Changing a minibinder against a DUF2442 domain-containing protein

The target is a DUF2442 domain-containing protein from Acidithiobacillus caldus.

Target sequence: MSLHIVQLEVVPTNDDQRLLRLVFSNGESGVVNLADELDGPVFGPLFQRGRFSEATLHPLFRTVTWPNGADLAPEFLLDLLRRQRGHAA

Starting binder sequence: PSEETLINAAAGLVDHINETYAPFKANPVPSVIKESRRRLYSIESKLQVLIEFGLENETFDALKADLESRIEILRKELQ

Structure prediction before any mutation:
Amino acid sequence: MSLHIVQLEVVPTNDDQRLLRLVFSNGESGVVNLADELDGPVFGPLFQRGRFSEATLHPLFRTVTWPNGADLAPEFLLDLLRRQRGHAA
Amino acid sequence: PSEETLINAAAGLVDHINETYAPFKANPVPSVIKESRRRLYSIESKLQVLIEFGLENETFDALKADLESRIEILRKELQ
């Protein structure tokens, strides 16, 4: 049974955070900070706010995707959410 | 989604595997390796979504088998 994202919102910031608010099909929800994940040739350009804010929910795969082909699995995002909650707690 | 949509999506995952593999092979520095692992995770998730539609089709079955083999190779190289 595939985990998927049911709701995506890009959370605006004035700082170096890059935030998505997510609701997952298992009922978990929260905000993830992707700032430390946006390096490398495909994800690095997404640190630019104008690019980051173009995130959408893919209609077939229900992943988070960007126009340049960057894509994030729901399982990755949920693991990230849980890790960030663990560090903040 | 139509059979054609699912077959085209599966074929597109082969391209995504190649796009993940090439930068890693060319320059396996930590940021590229980290990115490649994340992209592989996404490819694995997408393949599972396609399988769950339950298409019974010879072309799709061949693509699925090819994808599973390619994913395993890439996973081992990214460890």
């Amino acid at each position: 049974m595939s985990l998927h994202i049911v709701q995506l919102e890009v959370v605006p910031t004035n700082d170096d955070q890059r935030l998505l608010r997510l609701v997952f099909s298992n009922g978990e929800s929260g905000v993830v900070n992707l700032a430390d994940e946006l390096d490398g040739p495909v994800f690095g350009p997404l640190f630019q706010r104008g690019r980051f804010s173009e995130a959408t929910l893919h209609p077939l795969f229900r992943t988070v995707t960007w126009p340049n082909g960057a894509d994030l699995a729901p399982e990755f995002l949920l693991d990230l959410l849980r890790r960030q909650r663990g560090h903040a707690a | 989604p139509s059979e054609e949509t699912l077959i085209n999506a599966a074929a597109g995952l082969v391209d995504h595997i190649n796009e993940t593999y090439a930068p890693f092979k060319a320059n396996p520095v930590p940021s590229v390796i980290k990115e490649s692992r994340r992209r592989l995770y996404s490819i694995e998730s997408k393949l599972q979504v396609l399988i769950e539609f339950g298409l019974e089709n010879e072309t799709f079955d061949a693509l699925k088998a090819d994808l599973e083999s390619r994913i395993e190779i890439l996973r081992k190289e990214l460890q």

All structures and effects on binding described here are a model's computed best guesses, and none has been measured.

In round 1, adding R39Q to the binder should make binding no different. In the starting design, this arginine on the binder's second helix lies against target residues V42 and F43. Glutamine keeps the F43 contact and gives up V42, while binder R38 gains a salt bridge and a backbone hydrogen bond with target D39. A positive charge at position 39 seems dispensable. The starting design remains the parent sequence, meaning the best design so far, on which the next variant is built.

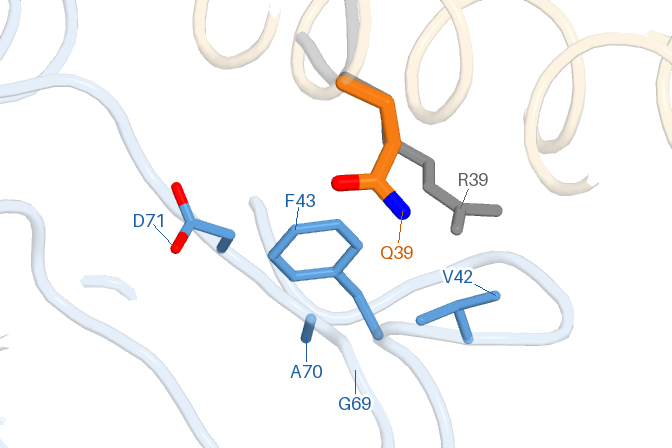
R39Q, with the old side chain in gray, the new one in orange, and target residues V42, F43, G69, A70 and D71 in blue. Only one of the repeated predictions is pictured each time, with dashes for its possible hydrogen bonds; some don't hold up in repeat predictions, and the text doesn't count them.

What R39V does in round 2 is reduce predicted binding. Valine loses target V42 and only grazes target F43. It is short and branches close to the backbone, so it probably cannot reach across as arginine and glutamine do, and it is also less suited to a helix. The change is dropped.

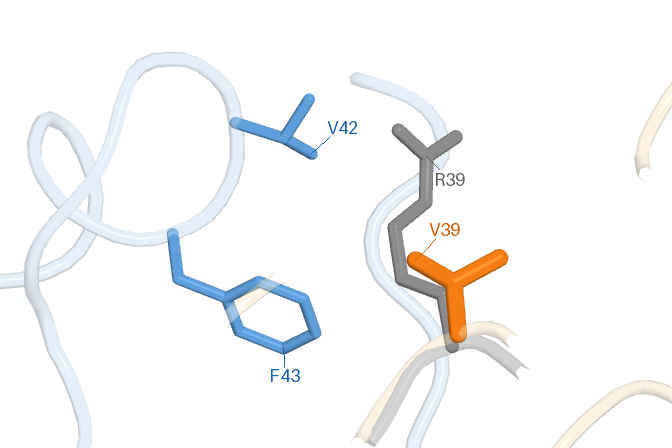
R39V beside target residues V42 and F43.

Round 3 brings Q48Y, and the modelled interaction is about as strong as before. On the binder's second helix, glutamine brushes target S2, whereas tyrosine rests against it. A small polar serine presumably offers an aromatic ring too little surface to matter, and the parent sequence stays the same.

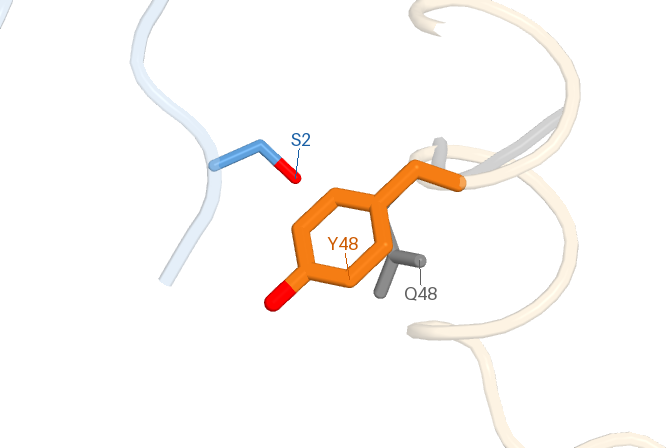
Q48Y beside target residue S2.

Taken alone, the R39M variant of round 4 is predicted to bind about as tightly as the parent sequence. Methionine behaves like glutamine: it keeps target F43 and loses target V42, and binder R38 again picks up target D39. Together, the substitutions at position 39 suggest that reaching F43 matters more than charge or polarity. Arginine stays.

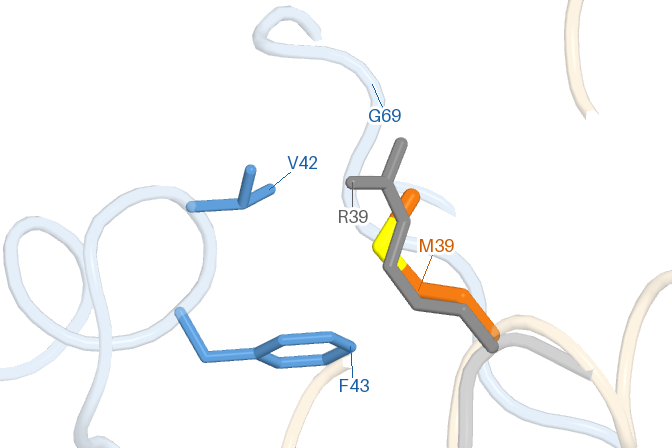
R39M with target residues V42, F43 and G69.

Given Y41A in round 5, the model would expect binding that is essentially unaltered. The binder's tyrosine, midway along the second helix, lies on E75 and F76 of a target helix and hydrogen bonds to target D79. Alanine replaces all this with a faint touch on target A73, and binder S31 also leaves target D39. The contacts do not explain why so much can go at no evident cost. The change is not kept.

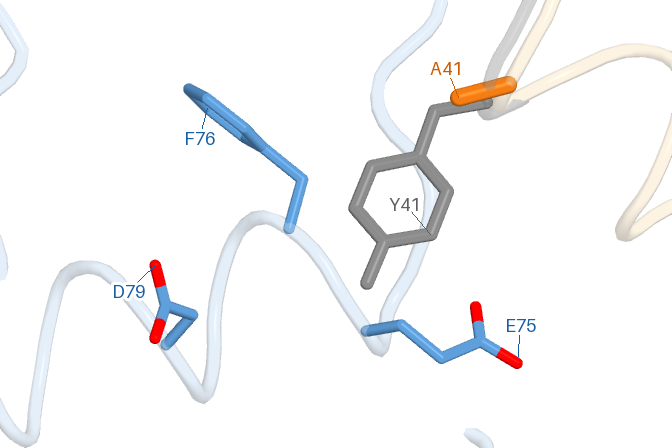
Y41A with target residues E75, F76 and D79.

Round 6 builds S31V+E35F from the parent sequence, and the variant is predicted to be the weaker binder. Binder E35 fits along target G40, P41, V42 and F43 and hydrogen bonds to the backbone of V42 and F43. A carboxylate is well suited to accepting bonds from backbone amides, which phenylalanine cannot do, and the ring lies on target D39 and G40 instead. Valine at position 31 loses the serine's contact with target D39, while binder V32 and R39 lose target P41 and F43, respectively. The missing hydrogen bonds are a plausible cause, but the two changes cannot be separated, and both are discarded.

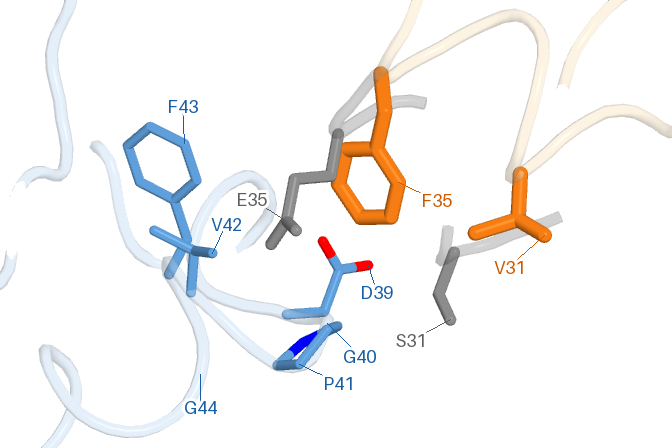
S31V+E35F along the target stretch from D39 to G44.

In round 7, adding Y41W should make binding tighter in the model. Tryptophan keeps the contacts with target E75 and F76, extends onto target A73, and gives up the hydrogen bond to target D79. The larger, more hydrophobic ring probably buries this patch better. The lost bond may have been worth little, since surface hydrogen bonds compete with water, and that would fit the tolerance of alanine. The Y41W variant becomes the parent sequence.

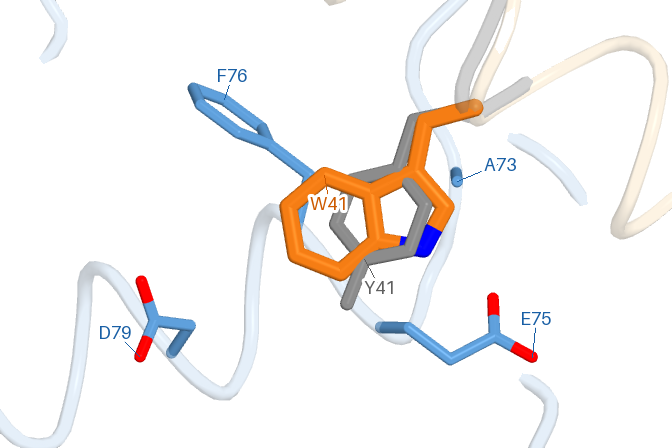
Y41W with target residues A73, E75, F76 and D79.

What K46M does in round 8, basically, is lower the expected affinity. The binder's lysine, on the second helix, runs along target F61 and T63 and ends in a salt bridge with target D71. Methionine still touches F61 and D71, but it loses T63 and has no charge to offer. Binder S42 also fits less closely against D71. A new hydrogen bond from binder H16 to target D71 and a salt bridge from binder R38 to target D39 do not compensate. Position 46 appears to need its positive charge, and lysine stays.

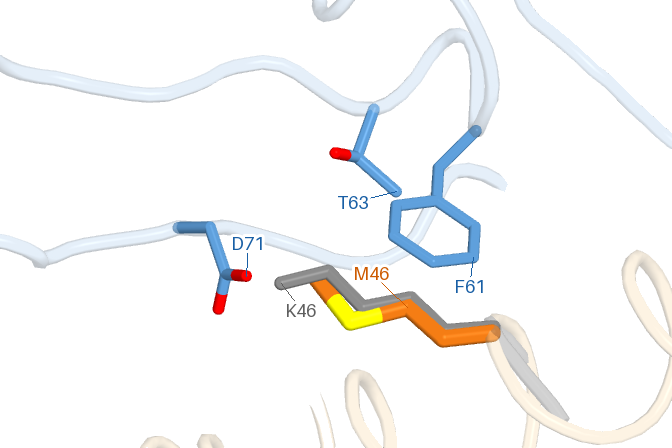
K46M with target residues F61, T63 and D71.

Due to P1R+L6F in round 9, the predicted interaction is severely undermined. Binder P1, in the loop at the start of the chain, rests on target L60, and L6 in the binder's first helix just reaches the same residue. Neither replacement holds a lasting contact with the target, and binder K34 loses its hydrogen bond to the target D36 backbone. This small hydrophobic contact may help seat the whole binder, though either change could be responsible. Neither is carried forward.

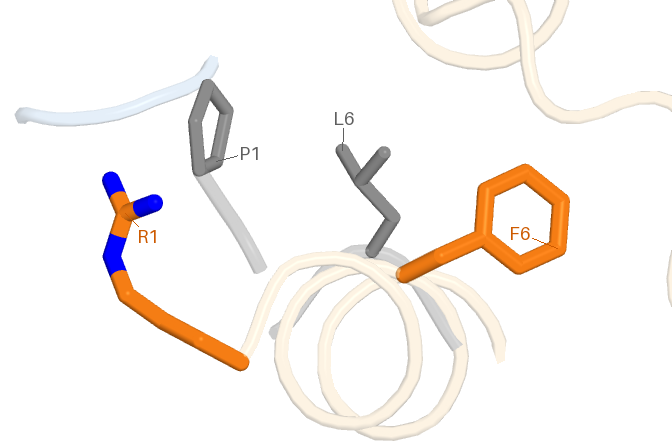
P1R+L6F, with the old binder laid onto the new pose and no target residue near enough to draw.

The E35S+V49W variant of round 10 may well bind as tightly as the parent sequence, according to the prediction. Serine at binder position 35 keeps only target F43 and loses the backbone hydrogen bonds. Further along the helix, V49 touches only target F61, whereas tryptophan also reaches target S2, H4 and R62 and hydrogen bonds to the target L60 backbone. A gain at one site may be cancelling a loss at the other, but neither change is tested alone. The parent sequence is unchanged.

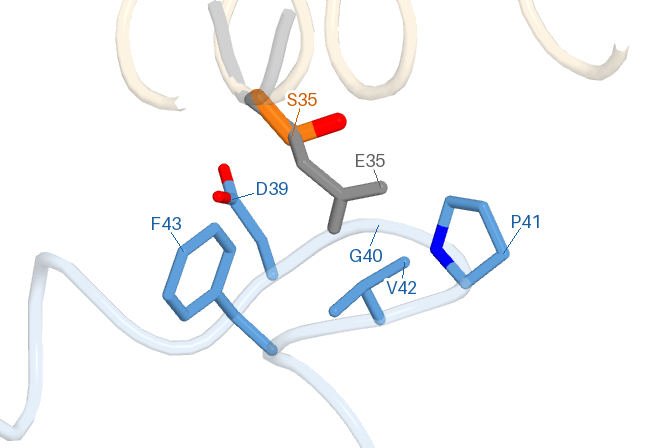
E35S along the target stretch from D39 to F43.

Given S31H+E35Y in round 11, the model would expect diminished binding. Tyrosine lies on target V42 and F43 without bonding to their backbone, and histidine does not keep the serine's contact with target D39. Binder V32, K34 and S42 also lose contacts, although binder L50 gains target L60. As in round 6, an aromatic ring looks like a poor substitute for the glutamate, but again position 31 may share the blame. The pair is set aside.

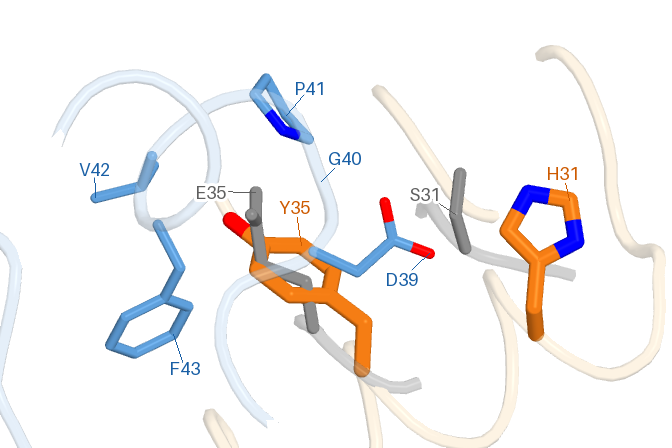
S31H+E35Y with target residues D39, G40, P41, V42 and F43.

Round 12 makes L50Y from the parent sequence, giving what is computed to be a weaker binder. The leucine, on the second helix, sits against target F61, which the tyrosine hardly meets. Binder L13 and H16 now touch target F61 and D71, respectively, and binder K34 loses its bond to the target D36 backbone. The bulkier ring probably fits the leucine's space poorly and shifts the binder. Leucine is retained.

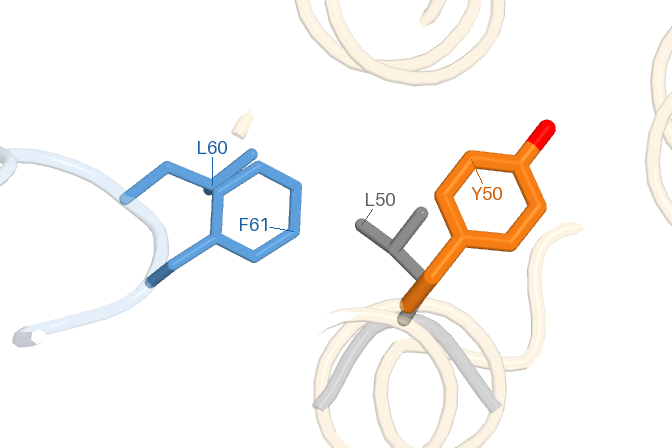
L50Y beside target residues L60 and F61.

In round 13, adding R38L to the binder is expected to tighten binding. The arginine, on the second helix, makes a salt bridge and a backbone hydrogen bond with target E37, but it also lies among the hydrophobic target residues F43, L72 and F76. Leucine keeps just F43 and F76, and binder K34 settles against target E37. Stripping water from a charged group is costly, so a nonpolar side chain may suit these rings better even though it makes fewer contacts. R38L joins Y41W in the parent sequence.

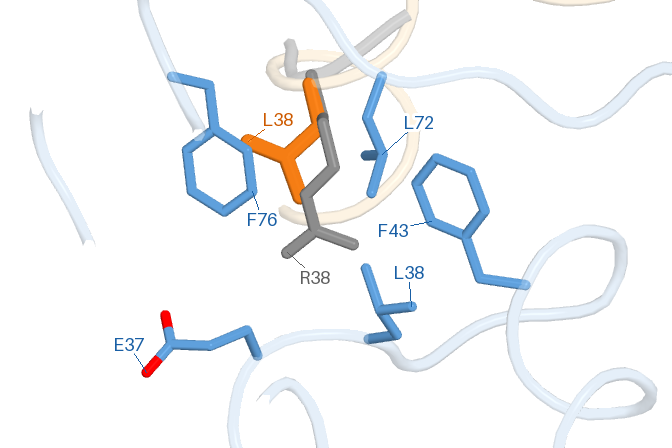
Binder change R38L with target residues E37, L38, F43, L72 and F76.

What P23I+W41M does in round 14 is leave predicted binding about as it was. Position 23, in the binder's first helix, stays at the fringe: proline skims target P41, and isoleucine skims target P41 and V42. Methionine at binder position 41 keeps target E75 and F76 but loses target A73. A long hydrophobic side chain may therefore stand in for tryptophan, unless P23I is masking a loss. The parent sequence keeps P23 and W41.

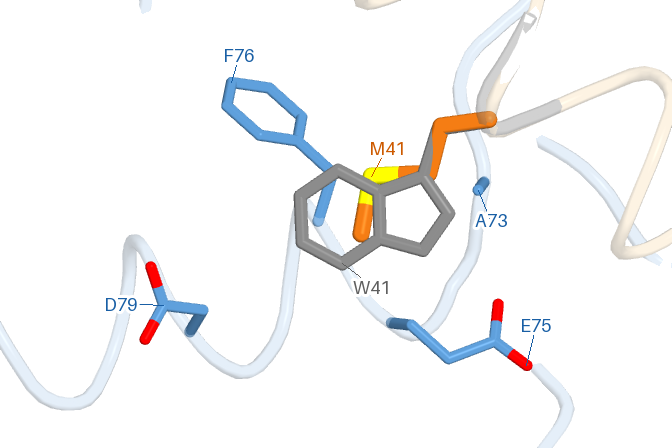
W41M with target residues A73, E75, F76 and D79.

Due to S42K in round 15, the modelled interaction is greatly weakened. The binder's serine sits in the middle of the interface, close against target D71 and A73, and hydrogen bonds to D71. Lysine forms a salt bridge with D71 but loses that hydrogen bond and the A73 contact, and binder K46 comes away from target T63. The likely reading is that there is room only for a small side chain, however attractive the charge pairing looks. Serine stays.

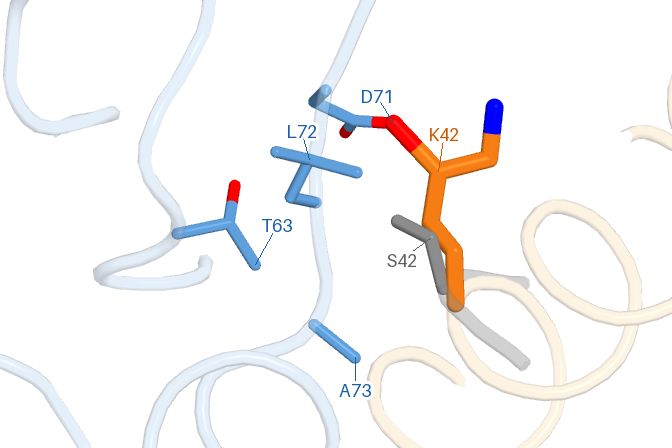
S42K with target residues T63, D71, L72 and A73.

The H16E+K46R variant of round 16 is predicted to bind more tightly than the parent sequence. Arginine preserves the lysine's contacts with target F61 and T63 and its salt bridge with target D71, and also lies against D71. Binder S42 exchanges its close fit against D71 for a hydrogen bond to that residue's backbone, and binder K34 gains contact with target D39. On the binder's first helix, H16 has no stable target contact, and glutamate only grazes target G69. The broad, charged tip of arginine may engage the aspartate better, but the gain can only be assigned to the pair. Both changes enter the parent sequence.

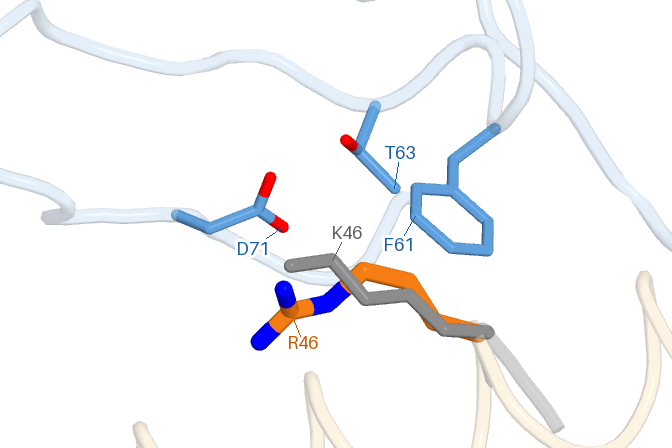
K46R with target residues F61, T63 and D71.

Given R46F in round 17, the model would expect sharply diminished binding. Phenylalanine keeps target F61 but loses target T63 and D71, salt bridge included, and binder K34 no longer rests on target D39. This agrees with round 8: hydrophobic contact with F61 seems insufficient without a positive partner for D71. Arginine is kept.

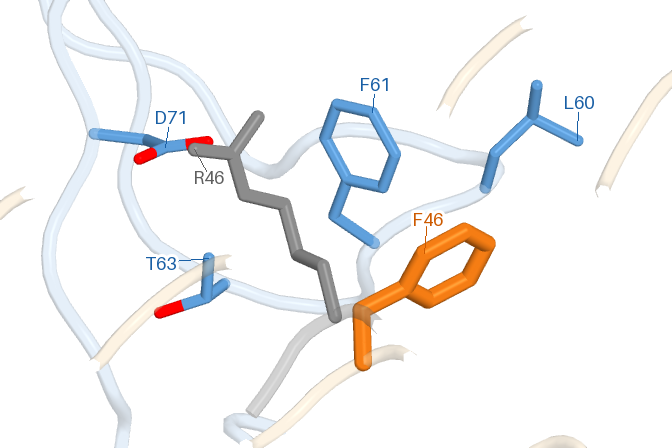
R46F with target residues L60, F61, T63 and D71.

Round 18 builds E35V+R46Y, which is predicted to be a far weaker binder than the parent sequence. Valine touches only target F43 and cannot make the glutamate's hydrogen bonds. Tyrosine keeps target F61 and hydrogen bonds to target D71, but loses target T63 and the salt bridge. Binder L38, W41 and S42 gain contacts, while binder P1, S31 and R39 lose some. Removing both charged anchors probably accounts for the drop, in unknown proportions, and neither change is kept.

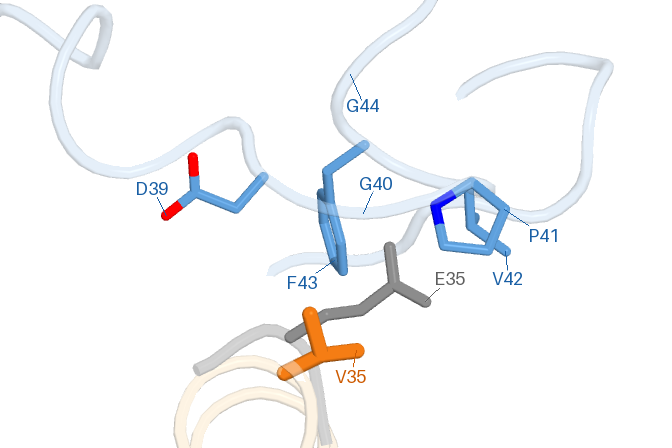
E35V along the target stretch from D39 to G44.

In round 19, adding K34H+S42M should make binding weaker, by the model's estimate. Binder K34 reaches an acidic target loop, where it bonds to the D36 backbone, lies along E37 and forms a salt bridge with D39. Histidine manages only a hydrogen bond to target E37. Methionine at binder position 42 touches target D71 but loses the serine's hydrogen bonds to it, along with target L72 and A73. Binder R46 loses target T63, as K46 does in round 15, which hints again at crowding. Binder R39 also leaves target V42, while binder W41 gains target D79. Either change could be costly, and both are dropped.

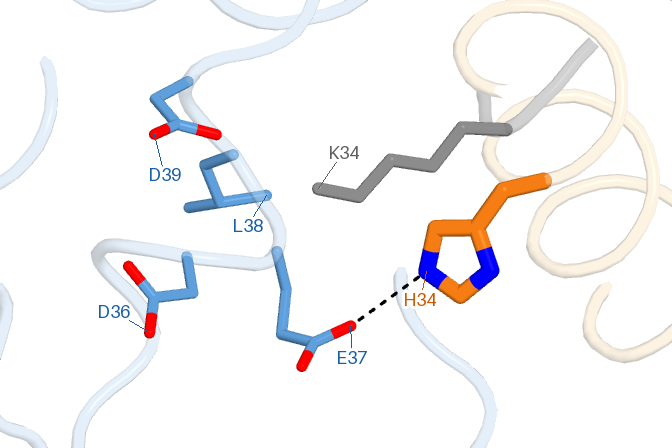
K34H with target residues D36, E37, L38 and D39.

The best design overall is the round 16 variant, which carries H16E+R38L+Y41W+K46R. It is predicted to bind far better than the starting design, and its interface is modelled with confidence.

Final binder sequence: PSEETLINAAAGLVDEINETYAPFKANPVPSVIKESRLRLWSIESRLQVLIEFGLENETFDALKADLESRIEILRKELQ

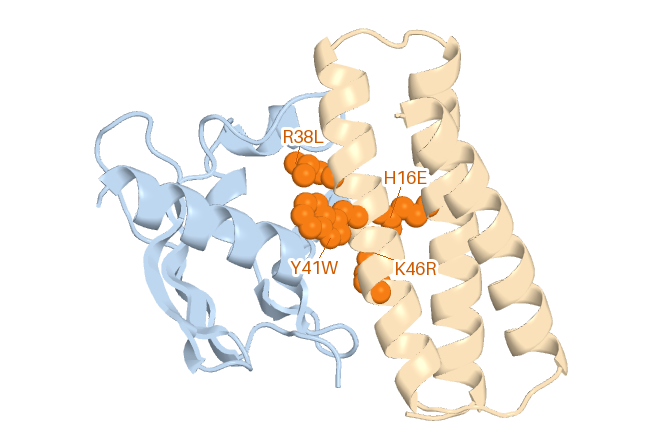
The whole final complex, with the target in pale blue, the binder in pale orange, and the side chains that differ from the start as orange spheres.

Against this target, the predictions favor a binder whose second helix combines hydrophobic contacts with well-placed polar groups. Target D71 is best met by a small hydrogen-bonding serine at binder position 42 and a long, positively charged side chain at position 46, where arginine does best in the company of E16. The patch around target F43 and F76 favors leucine over arginine at binder position 38, a sizeable hydrophobic residue such as tryptophan at 41, and a side chain at 39 long enough to reach F43.

Toward one end of the interface, the predictions favor keeping binder E35 for the backbone of target V42 and F43, and binder K34 for the acidic loop, although both inferences rest on paired changes and E35S is tolerated alongside V49W. Toward the other, they favor binder L50 against target F61, with binder P1 and L6 left in place near target L60. They argue against an uncharged residue at binder position 46, a long one at 42, valine at 39, tyrosine at 50, and an aromatic ring at 35 combined with the loss of S31.